Shaping a nanobody against a RelE/StbE family toxin

The surface this nanobody covers is a helical stretch of the target, with positive charges at one end and a hydrophobic patch along its side, together with a nearby proline-rich turn. The target is a bacterial addiction module toxin of the RelE/StbE family.

Target sequence: MIKSFADSETEKIWKGYKSSKLPPEIHKRAFAKLLIINSAEKEDDLRIPPGNKFEHLLGDLKDYYSIRINNQWRIQFKFLNNEAYEVQIVDYH

Starting nanobody: QVQLVESGGGLVQPGGSLRLSCVDSRSIFEYSIHNWYRQAPGKERELVAALEPFDFTDYADSVKGRFTISRDNAKNTVYLQMRDLKPEDTAVYYCNLLDLVGRGENPWGQGTQVTVSS

Modelled complex:
């Protein structure tokens, strides 16, 4: 379950509001990926479907994971047991 | 209560086509993922295709460009259209539902056999 967000724009998407700062074309898929994060009970649940490209991040973000929205955008978060924290849609060039 | 019934398998020549069907008795497609998996003898079950909310799709690299997942909500049916079939596609194909707003519900179908041989 999602317990917290790292920014207001990601929280808007989750609550069904439009974001003026995030591209409109990713709103539906971002919401679908947020549903997957919210439903996950363990890390392995996030590997399905494989297009999530679920990964554990490195360096300064070593406590974080990500899943893919598209070629450019990802959702970054902390995950422990069935809880997700600091959930954020990020531009991943 | 939730039942998934696969059909459409069979024997086909290499290069041939089949369309698999998965009928969902509950007709609940919103905020769910419908998956197709396959399992060849002696191998682990592997995901082949997924239909995400809002009809976004995902495919295993081994089938990308050859398989298409789709649905018909009026018939409560999810399809896997398989083209350019190869002997390595031989497996039992299973459909599976992941309900993203419910918990613990993850029904499987009984499977349908696909055999690709000369």
């Amino acid at each position: 379950m999602i317990k917290s967000f790292a920014d207001s724009e990601t929280e808007k998407i989750w609550k069904g509001y439009k974001s003026s700062k995030l591209p409109p074309e990713i709103h539906k898929r971002a919401f679908a990926k947020l549903l997957i994060i919210n439903s996950a009970e363990k890390e392995d649940d996030l590997r399905i479907p494989p297009g999530n490209k679920f990964e554990h991040l490195l360096g300064d973000l070593k406590d974080y994971y990500s899943i893919r929205i598209n070629n450019q955008w990802r959702i970054q978060f902390k995950f422990l047991n069935n809880e997700a924290y600091e959930v954020q849609i990020v531009d991943y060039h | 209560q939730v039942q998934l019934v696969e059909s459409g398998g069979g024997l086909v020549q290499p290069g041939g086509s089949l369309r698999l069907s998965c009928v969902d008795s509950r007709s609940i497609f919103e905020y769910s993922i419908h998956n197709w998996y396959r399992q060849a003898p002696g191998k682990e079950r592997e995901l082949v295709a997924a239909l995400e909310p809002f009809d976004f799709t995902d495919y295993a690299d081994s089938v990308k460009g050859r398989f298409t997942i789709s649905r018909d909500n009026a018939k409560n049916t999810v399809y896997l259209q398989m083209r350019d079939l190869k002997p390595e596609d031989t497996a039992v194909y299973y459909c599976n539902l992941l309900d993203l707003v419910g918990r613990g519900e993850n029904p499987w179908g009984q499977g349908t056999q696909v055999t690709v041989s000369s």

All structures and binding changes here are predictions from a computational model, not experimental observations. Residues are numbered sequentially along each chain, not by an antibody scheme. Each design is compared with the parent sequence, meaning the best one so far.

What happens with valine in place of Glu52, in the binder's CDR2?

Result: Predicted affinity is about the same, and the parent sequence stays. Glu52 forms salt bridges with target Arg29 and Lys33 and rests against Pro49. Valine keeps only the proline contact, while binder Leu100 gains target Ser39 and binder Pro53 loses target Ala32. The salt bridges seem dispensable, perhaps because exposed charges are already well served by water.

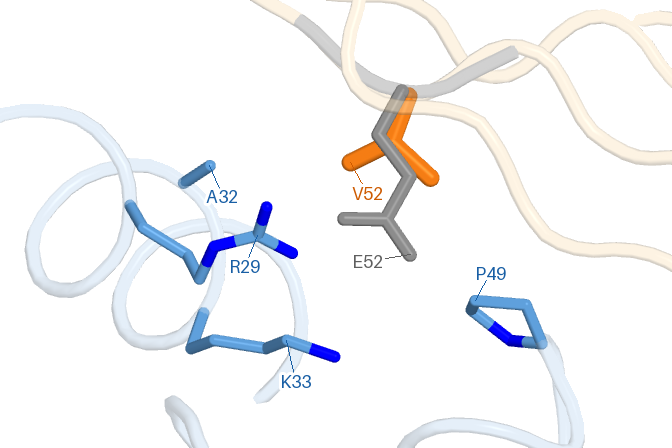
Valine in place of Glu52 near target Arg29, Lys33 and Pro49, with the old side chain gray, the new one orange and target residues blue. Here and below, any dashes link polar atoms that lie close in one sampled model; some don't hold up in repeat predictions, and the text doesn't count them.

How does the binder fare with glutamate in place of Asp58 (CDR2), and alanine in place of Leu100 and tyrosine in place of Arg103 (CDR3)?

Result: It is predicted to bind far worse, with no reliable placement on the target. In the parent sequence, Asp58 lies against target Pro49 and Pro50 and hydrogen-bonds to the Gly51 backbone, Leu100 covers target Leu35 and Ile36, and Arg103 grazes target Glu41. Lengthening the first or trimming the second could spoil the fit, but the changes cannot be separated.

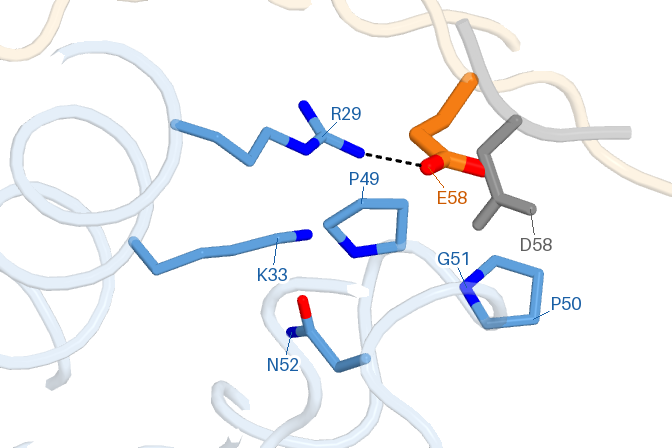
Glutamate in place of Asp58, near target Pro49, Pro50 and Gly51.

What about glutamine in place of the binder's Glu52?

Result: Predicted affinity falls sharply, and the model cannot settle on a complex. Glutamine keeps glutamate's shape without the charge that pairs with target Arg29 and Lys33. Yet valine is also neutral and is tolerated, so the contacts do not explain this loss.

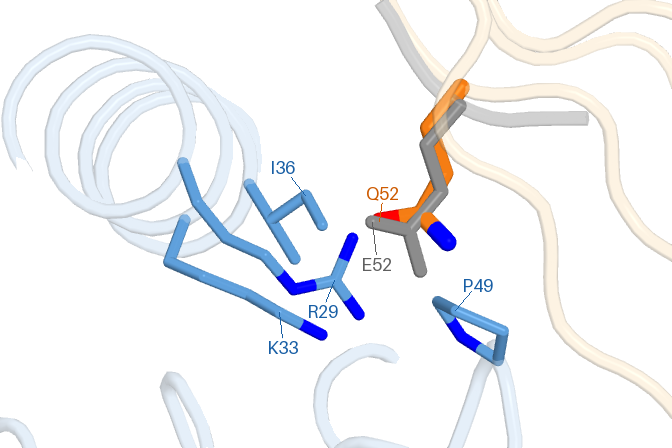
Glutamine in place of Glu52, near target Arg29, Lys33 and Pro49.

What follows from lysine in place of the binder's Leu100?

Result: This is a much poorer predicted binder, with no dependable pose. Leucine meets the hydrophobic side chains of target Leu35 and Ile36, which probably make an unfavorable setting for a charged group.

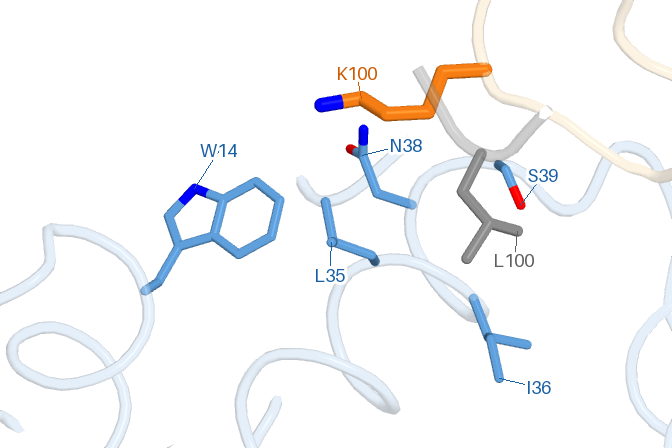
Lysine in place of Leu100, near target Leu35, Ile36 and Ser39.

Suppose the binder has asparagine in place of Ala50 and tyrosine in place of Phe56, both in CDR2, plus methionine in place of Leu100. What then?

Result: The design comes out far behind in the prediction, and its position is uncertain. Ala50 normally touches target Pro49, Phe56 lies along target Lys28 and Arg29, and Leu100 covers the hydrophobic patch. Added bulk, added polarity or methionine's flexibility could each contribute.

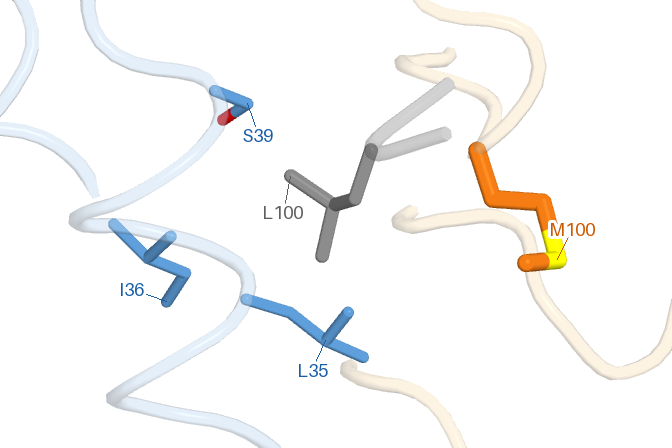
Methionine in place of Leu100, laid onto the parent sequence's pose near target Leu35, Ile36 and Ser39.

What does valine in place of the binder's Leu100 do?

Result: The binder is predicted to bind much worse, without a trustworthy pose. Valine is hydrophobic but shorter, and it branches nearer the backbone. Taken with lysine, this suggests that target Leu35 and Ile36 call for leucine's reach and shape as well as its nonpolar character.

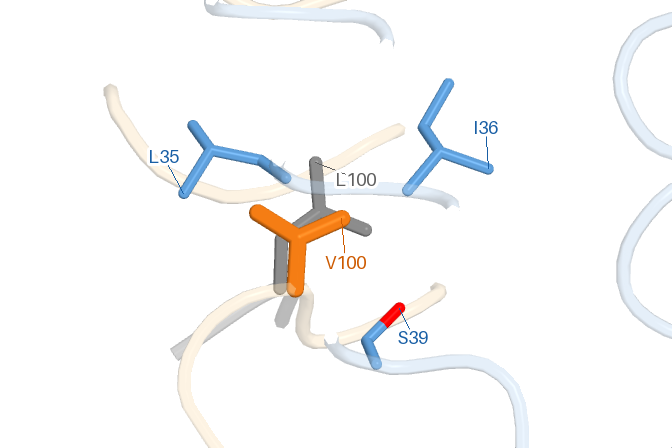
Valine in place of Leu100, near target Leu35, Ile36 and Ser39.

What is the effect of leucine in place of Tyr31 (CDR1), with tyrosine in place of Phe54 and asparagine in place of Asp58 (CDR2)?

Result: Predicted affinity falls steeply, and no convincing complex emerges. Binder Tyr31 had covered target Phe31 and Leu35, binder Phe54 had met target Lys28, Phe31 and Ala32, and Asp58 had bonded to the target's turn. With three contact sites altered, no single cause stands out.

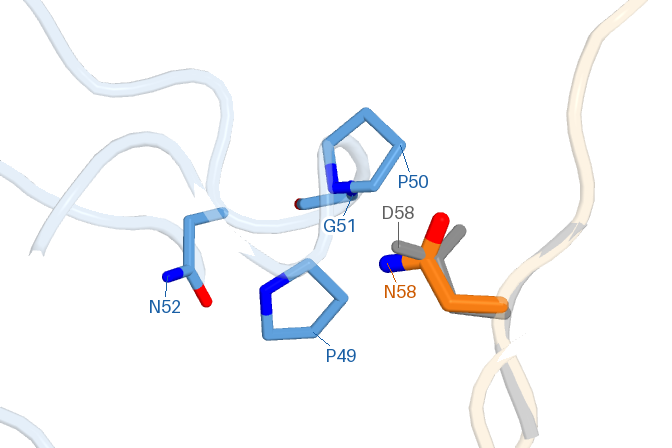
Asparagine in place of Asp58, laid onto the parent sequence's pose near target Pro49, Pro50 and Gly51.

How does proline in place of Gly102, in the binder's CDR3, affect things?

Result: The design is predicted to bind better and becomes the parent sequence. Neither residue keeps a contact with the target, but binder Leu100 and Arg103 now both reach target Ser39, Arg103 with a hydrogen bond. Proline restricts the backbone and may hold these neighbors in position.

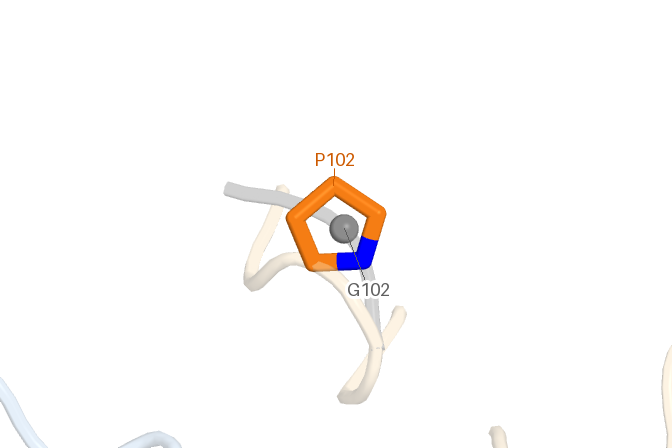
Proline in place of Gly102, with no target residue close enough to draw.

What comes of alanine in place of Ser32 (CDR1) and isoleucine in place of Leu98 (CDR3)?

Result: Predicted affinity rises, and both changes are carried forward. Binder position 32 has no lasting target contact either way, while Ile98 brushes target Ile48, which leucine did not reach. That small hydrophobic contact may help, though the credit belongs to the pair.

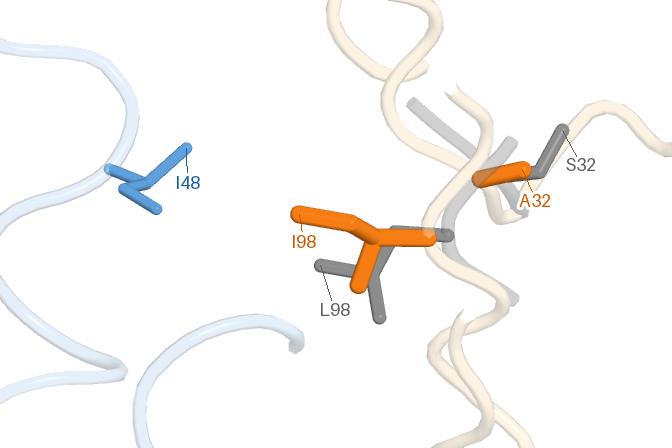
Isoleucine in place of Leu98 and alanine in place of Ser32, with target Ile48.

And serine in place of Ile28, arginine in place of His34 (both CDR1) and asparagine in place of Asp99 (CDR3)?

Result: This is a better predicted binder, and all three changes join the parent sequence. None of these positions holds a target contact before or after, although binder Leu100 picks up target Leu35 again. The contacts explain little here, and an indirect effect on loop shape is possible.

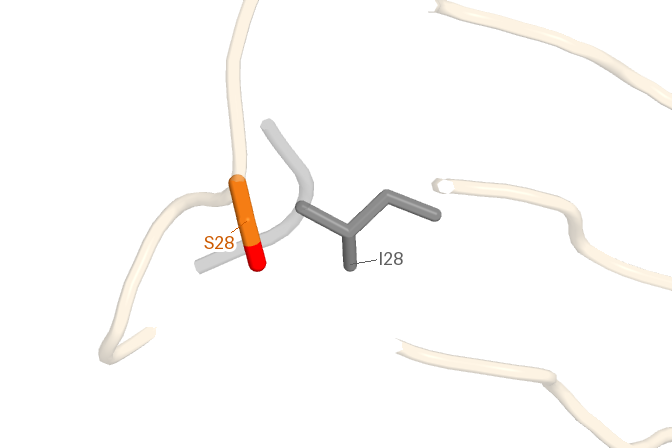
Serine in place of Ile28, with no target residue within drawing range.

What happens with aspartate in place of the binder's Phe54 and lysine in place of its Arg103?

Result: The design comes out well behind in the prediction. Aspartate gains a salt bridge with target Arg29 but gives up Phe31. Lysine still touches target Ser39, yet lacks arginine's hydrogen bond to it, contact with Glu41 and salt bridge with Asp45. Binder Ala50, Pro53 and Phe56 also lose contacts, and one new charge pair apparently cannot repay all this.

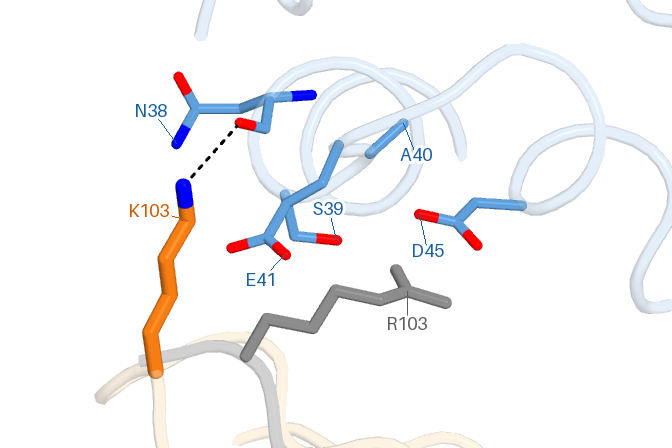
Lysine in place of Arg103, near target Ser39, Glu41 and Asp45.

How do valine in place of Phe54 and threonine in place of Asp58 work together in the binder?

Result: Predicted affinity falls a long way. Valine touches target Arg29 instead of Lys28 and Phe31, and threonine moves from target Pro49 to Pro50 without the Gly51 hydrogen bond. Binder Ala50, Phe56 and Leu100 shed contacts too. Binder Arg103 gains a salt bridge with target Glu41 and binder Ile33 reaches target Pro49, seemingly too little to compensate.

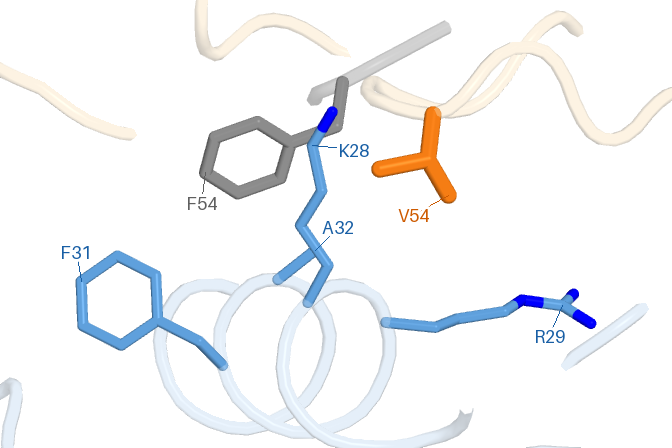
Valine in place of Phe54, near target Lys28, Arg29 and Phe31.

What about glycine in place of the binder's Phe56?

Result: The design is predicted to bind worse. The ring had lain along target Lys28 and Arg29, whose long side chains suit an aromatic partner, whereas glycine only skims Arg29. Binder Glu52 and Arg103 adjust their contacts, but the missing ring is the likely cost.

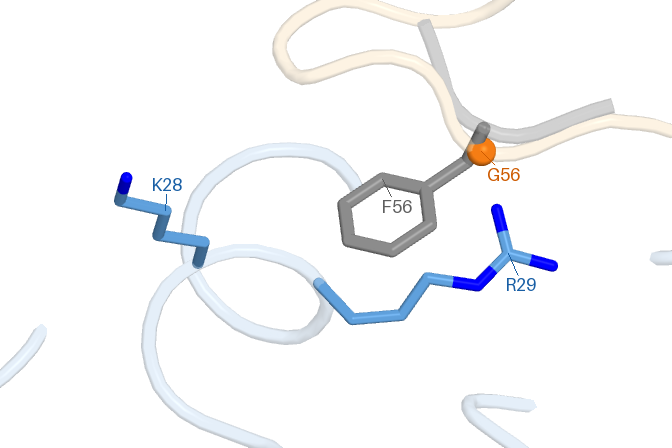
Glycine in place of Phe56, near target Lys28 and Arg29.

What if the binder carries leucine in place of Phe54, asparagine in place of Asp58 and glycine in place of Leu100?

Result: It is a far poorer predicted binder. Leu54 hardly reaches target Lys28 and loses Phe31, while Asn58 keeps the hydrogen bond to target Gly51. Gly100 makes backbone hydrogen bonds to target Asn38 and Ser39 but leaves Leu35 and Ile36, and the CDR1 contacts shift. The new polar bonds seem a poor trade for hydrophobic cover.

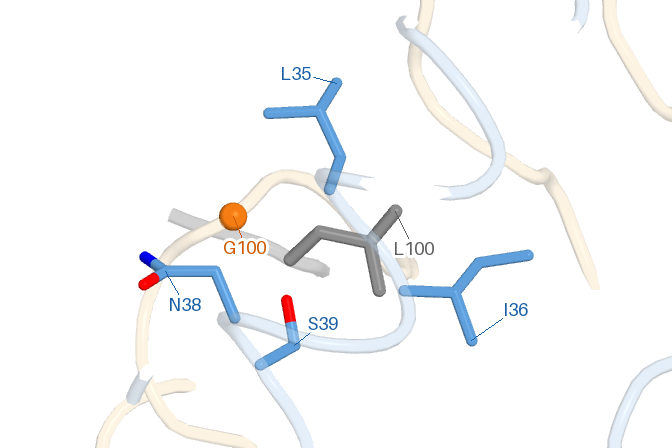
Glycine in place of Leu100, near target Leu35, Ile36, Asn38 and Ser39.

What does glycine in place of the binder's Arg103 bring?

Result: Predicted affinity falls. Arginine's links to target Ser39, Glu41 and Asp45 all vanish, and glycine offers nothing in return. This isolated change suggests that the long, positive side chain is useful at the target's acidic edge.

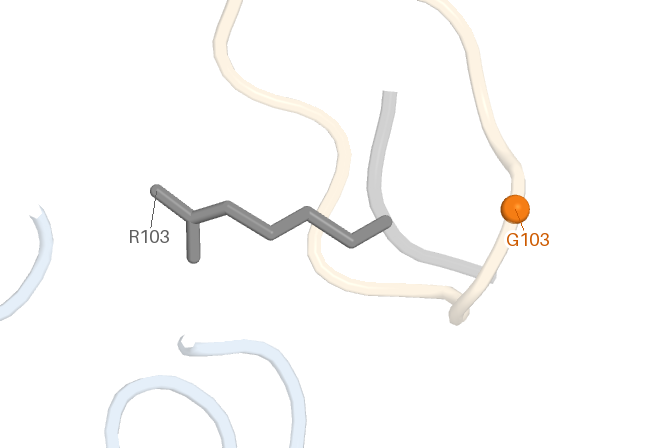
Glycine in place of Arg103, with the old binder laid onto the new pose and no target residue near enough to draw.

How does the binder do with isoleucine in place of Asp58 and leucine in place of Ile98?

Result: It is predicted to bind far worse. Ile58 touches target Pro49 and Gly51, but its side chain cannot hydrogen-bond to the backbone. Leu98 only grazes target Ile48, where isoleucine now sits firmly, and binder Ile33 replaces Ala50 against target Pro49. Either change, or both, may be responsible.

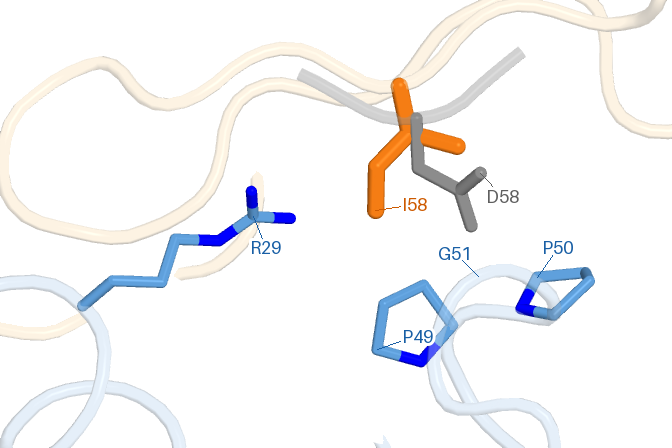
Isoleucine in place of Asp58, near target Pro49, Pro50 and Gly51.

What is the effect of isoleucine in place of the binder's Ala50?

Result: The design comes out far behind in the prediction. Isoleucine adds target Pro50 to alanine's Pro49 contact, but binder Asp58 loses both Pro49 and its hydrogen bond to target Gly51, and binder Arg103 leaves target Glu41. The extra bulk probably pushes the turn away from Asp58.

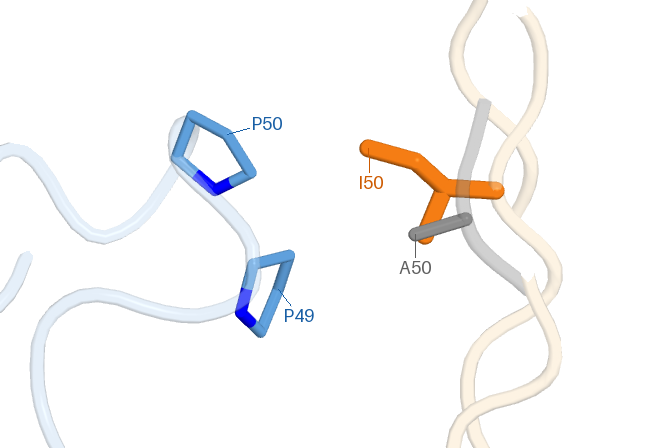
Isoleucine in place of Ala50, near target Pro49 and Pro50.

What follows from tryptophan in place of Tyr31, leucine in place of Pro53 (CDR2) and tryptophan in place of Leu100?

Result: Predicted affinity falls heavily, and the binder cannot be placed with confidence. All three original residues touch target Leu35, so enlarging them together may overcrowd that patch.

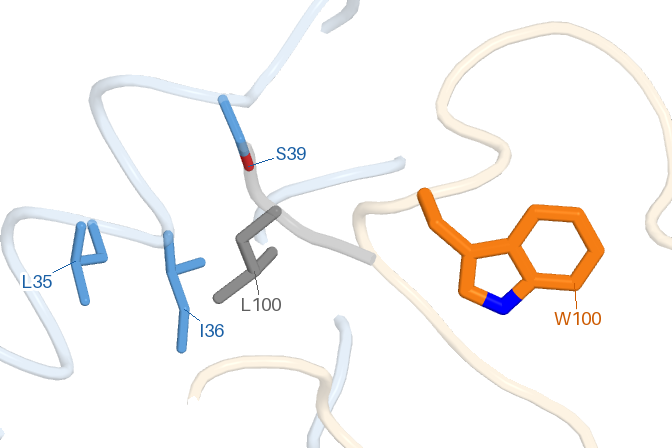
Tryptophan in place of Leu100, laid onto the parent sequence's pose near target Leu35, Ile36 and Ser39.

And leucine in place of Tyr31, leucine in place of Asp58 and phenylalanine in place of Val101 (CDR3)?

Result: This is a much poorer predicted binder. Leu31 keeps target Leu35 but loses Phe31, Leu58 touches target Gly51 without a hydrogen bond, and Phe101 lacks even valine's light contact with target Leu35. Binder Ala50 and Glu52 also leave target Pro49, and binder Leu100 leaves target Ser39. The damage appears spread across the interface.

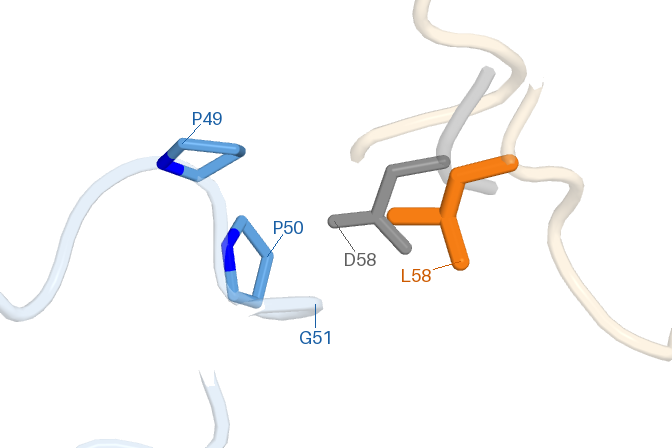
Leucine in place of Asp58, near target Pro49, Pro50 and Gly51.

The best design overall carries Ser28, Ala32, Arg34, Ile98, Asn99 and Pro102. It is predicted to bind far better than the starting nanobody, with a confidently modelled interface.

Final nanobody: QVQLVESGGGLVQPGGSLRLSCVDSRSSFEYAIRNWYRQAPGKERELVAALEPFDFTDYADSVKGRFTISRDNAKNTVYLQMRDLKPEDTAVYYCNLINLVPRGENPWGQGTQVTVSS

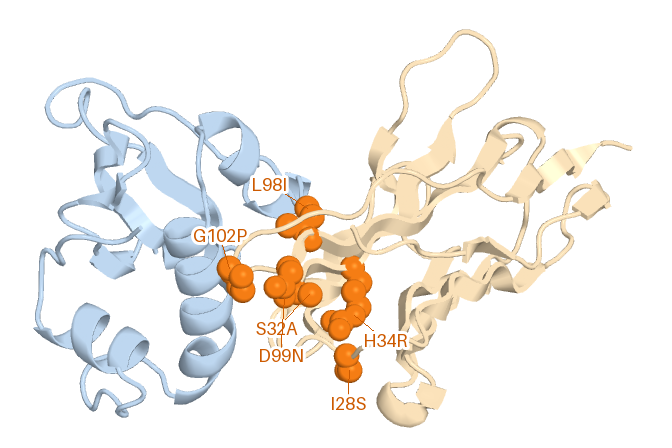
The final complex, with the target pale blue, the binder pale orange and the changed side chains as orange spheres.

On the target's helix, the predictions favor binder Leu100 against Leu35 and Ile36, and aromatic rings at binder positions 31, 54 and 56 along target Lys28, Arg29, Phe31 and Leu35. At the target's turn they favor a small residue at binder position 50 and an Asp58 that hydrogen-bonds to the Gly51 backbone. Positions 31, 54 and 58 change only in combination, so the evidence for them is less direct. In CDR3, the predictions favor Pro102 beside an Arg103 that reaches target Ser39 and Asp45, and possibly Ile98 against target Ile48. Binder position 52 accepts glutamate or valine, but glutamine fares badly. The changes to avoid are bulk at position 50, a shorter or charged side chain at 100, and stripping the side chains from 56 or 103.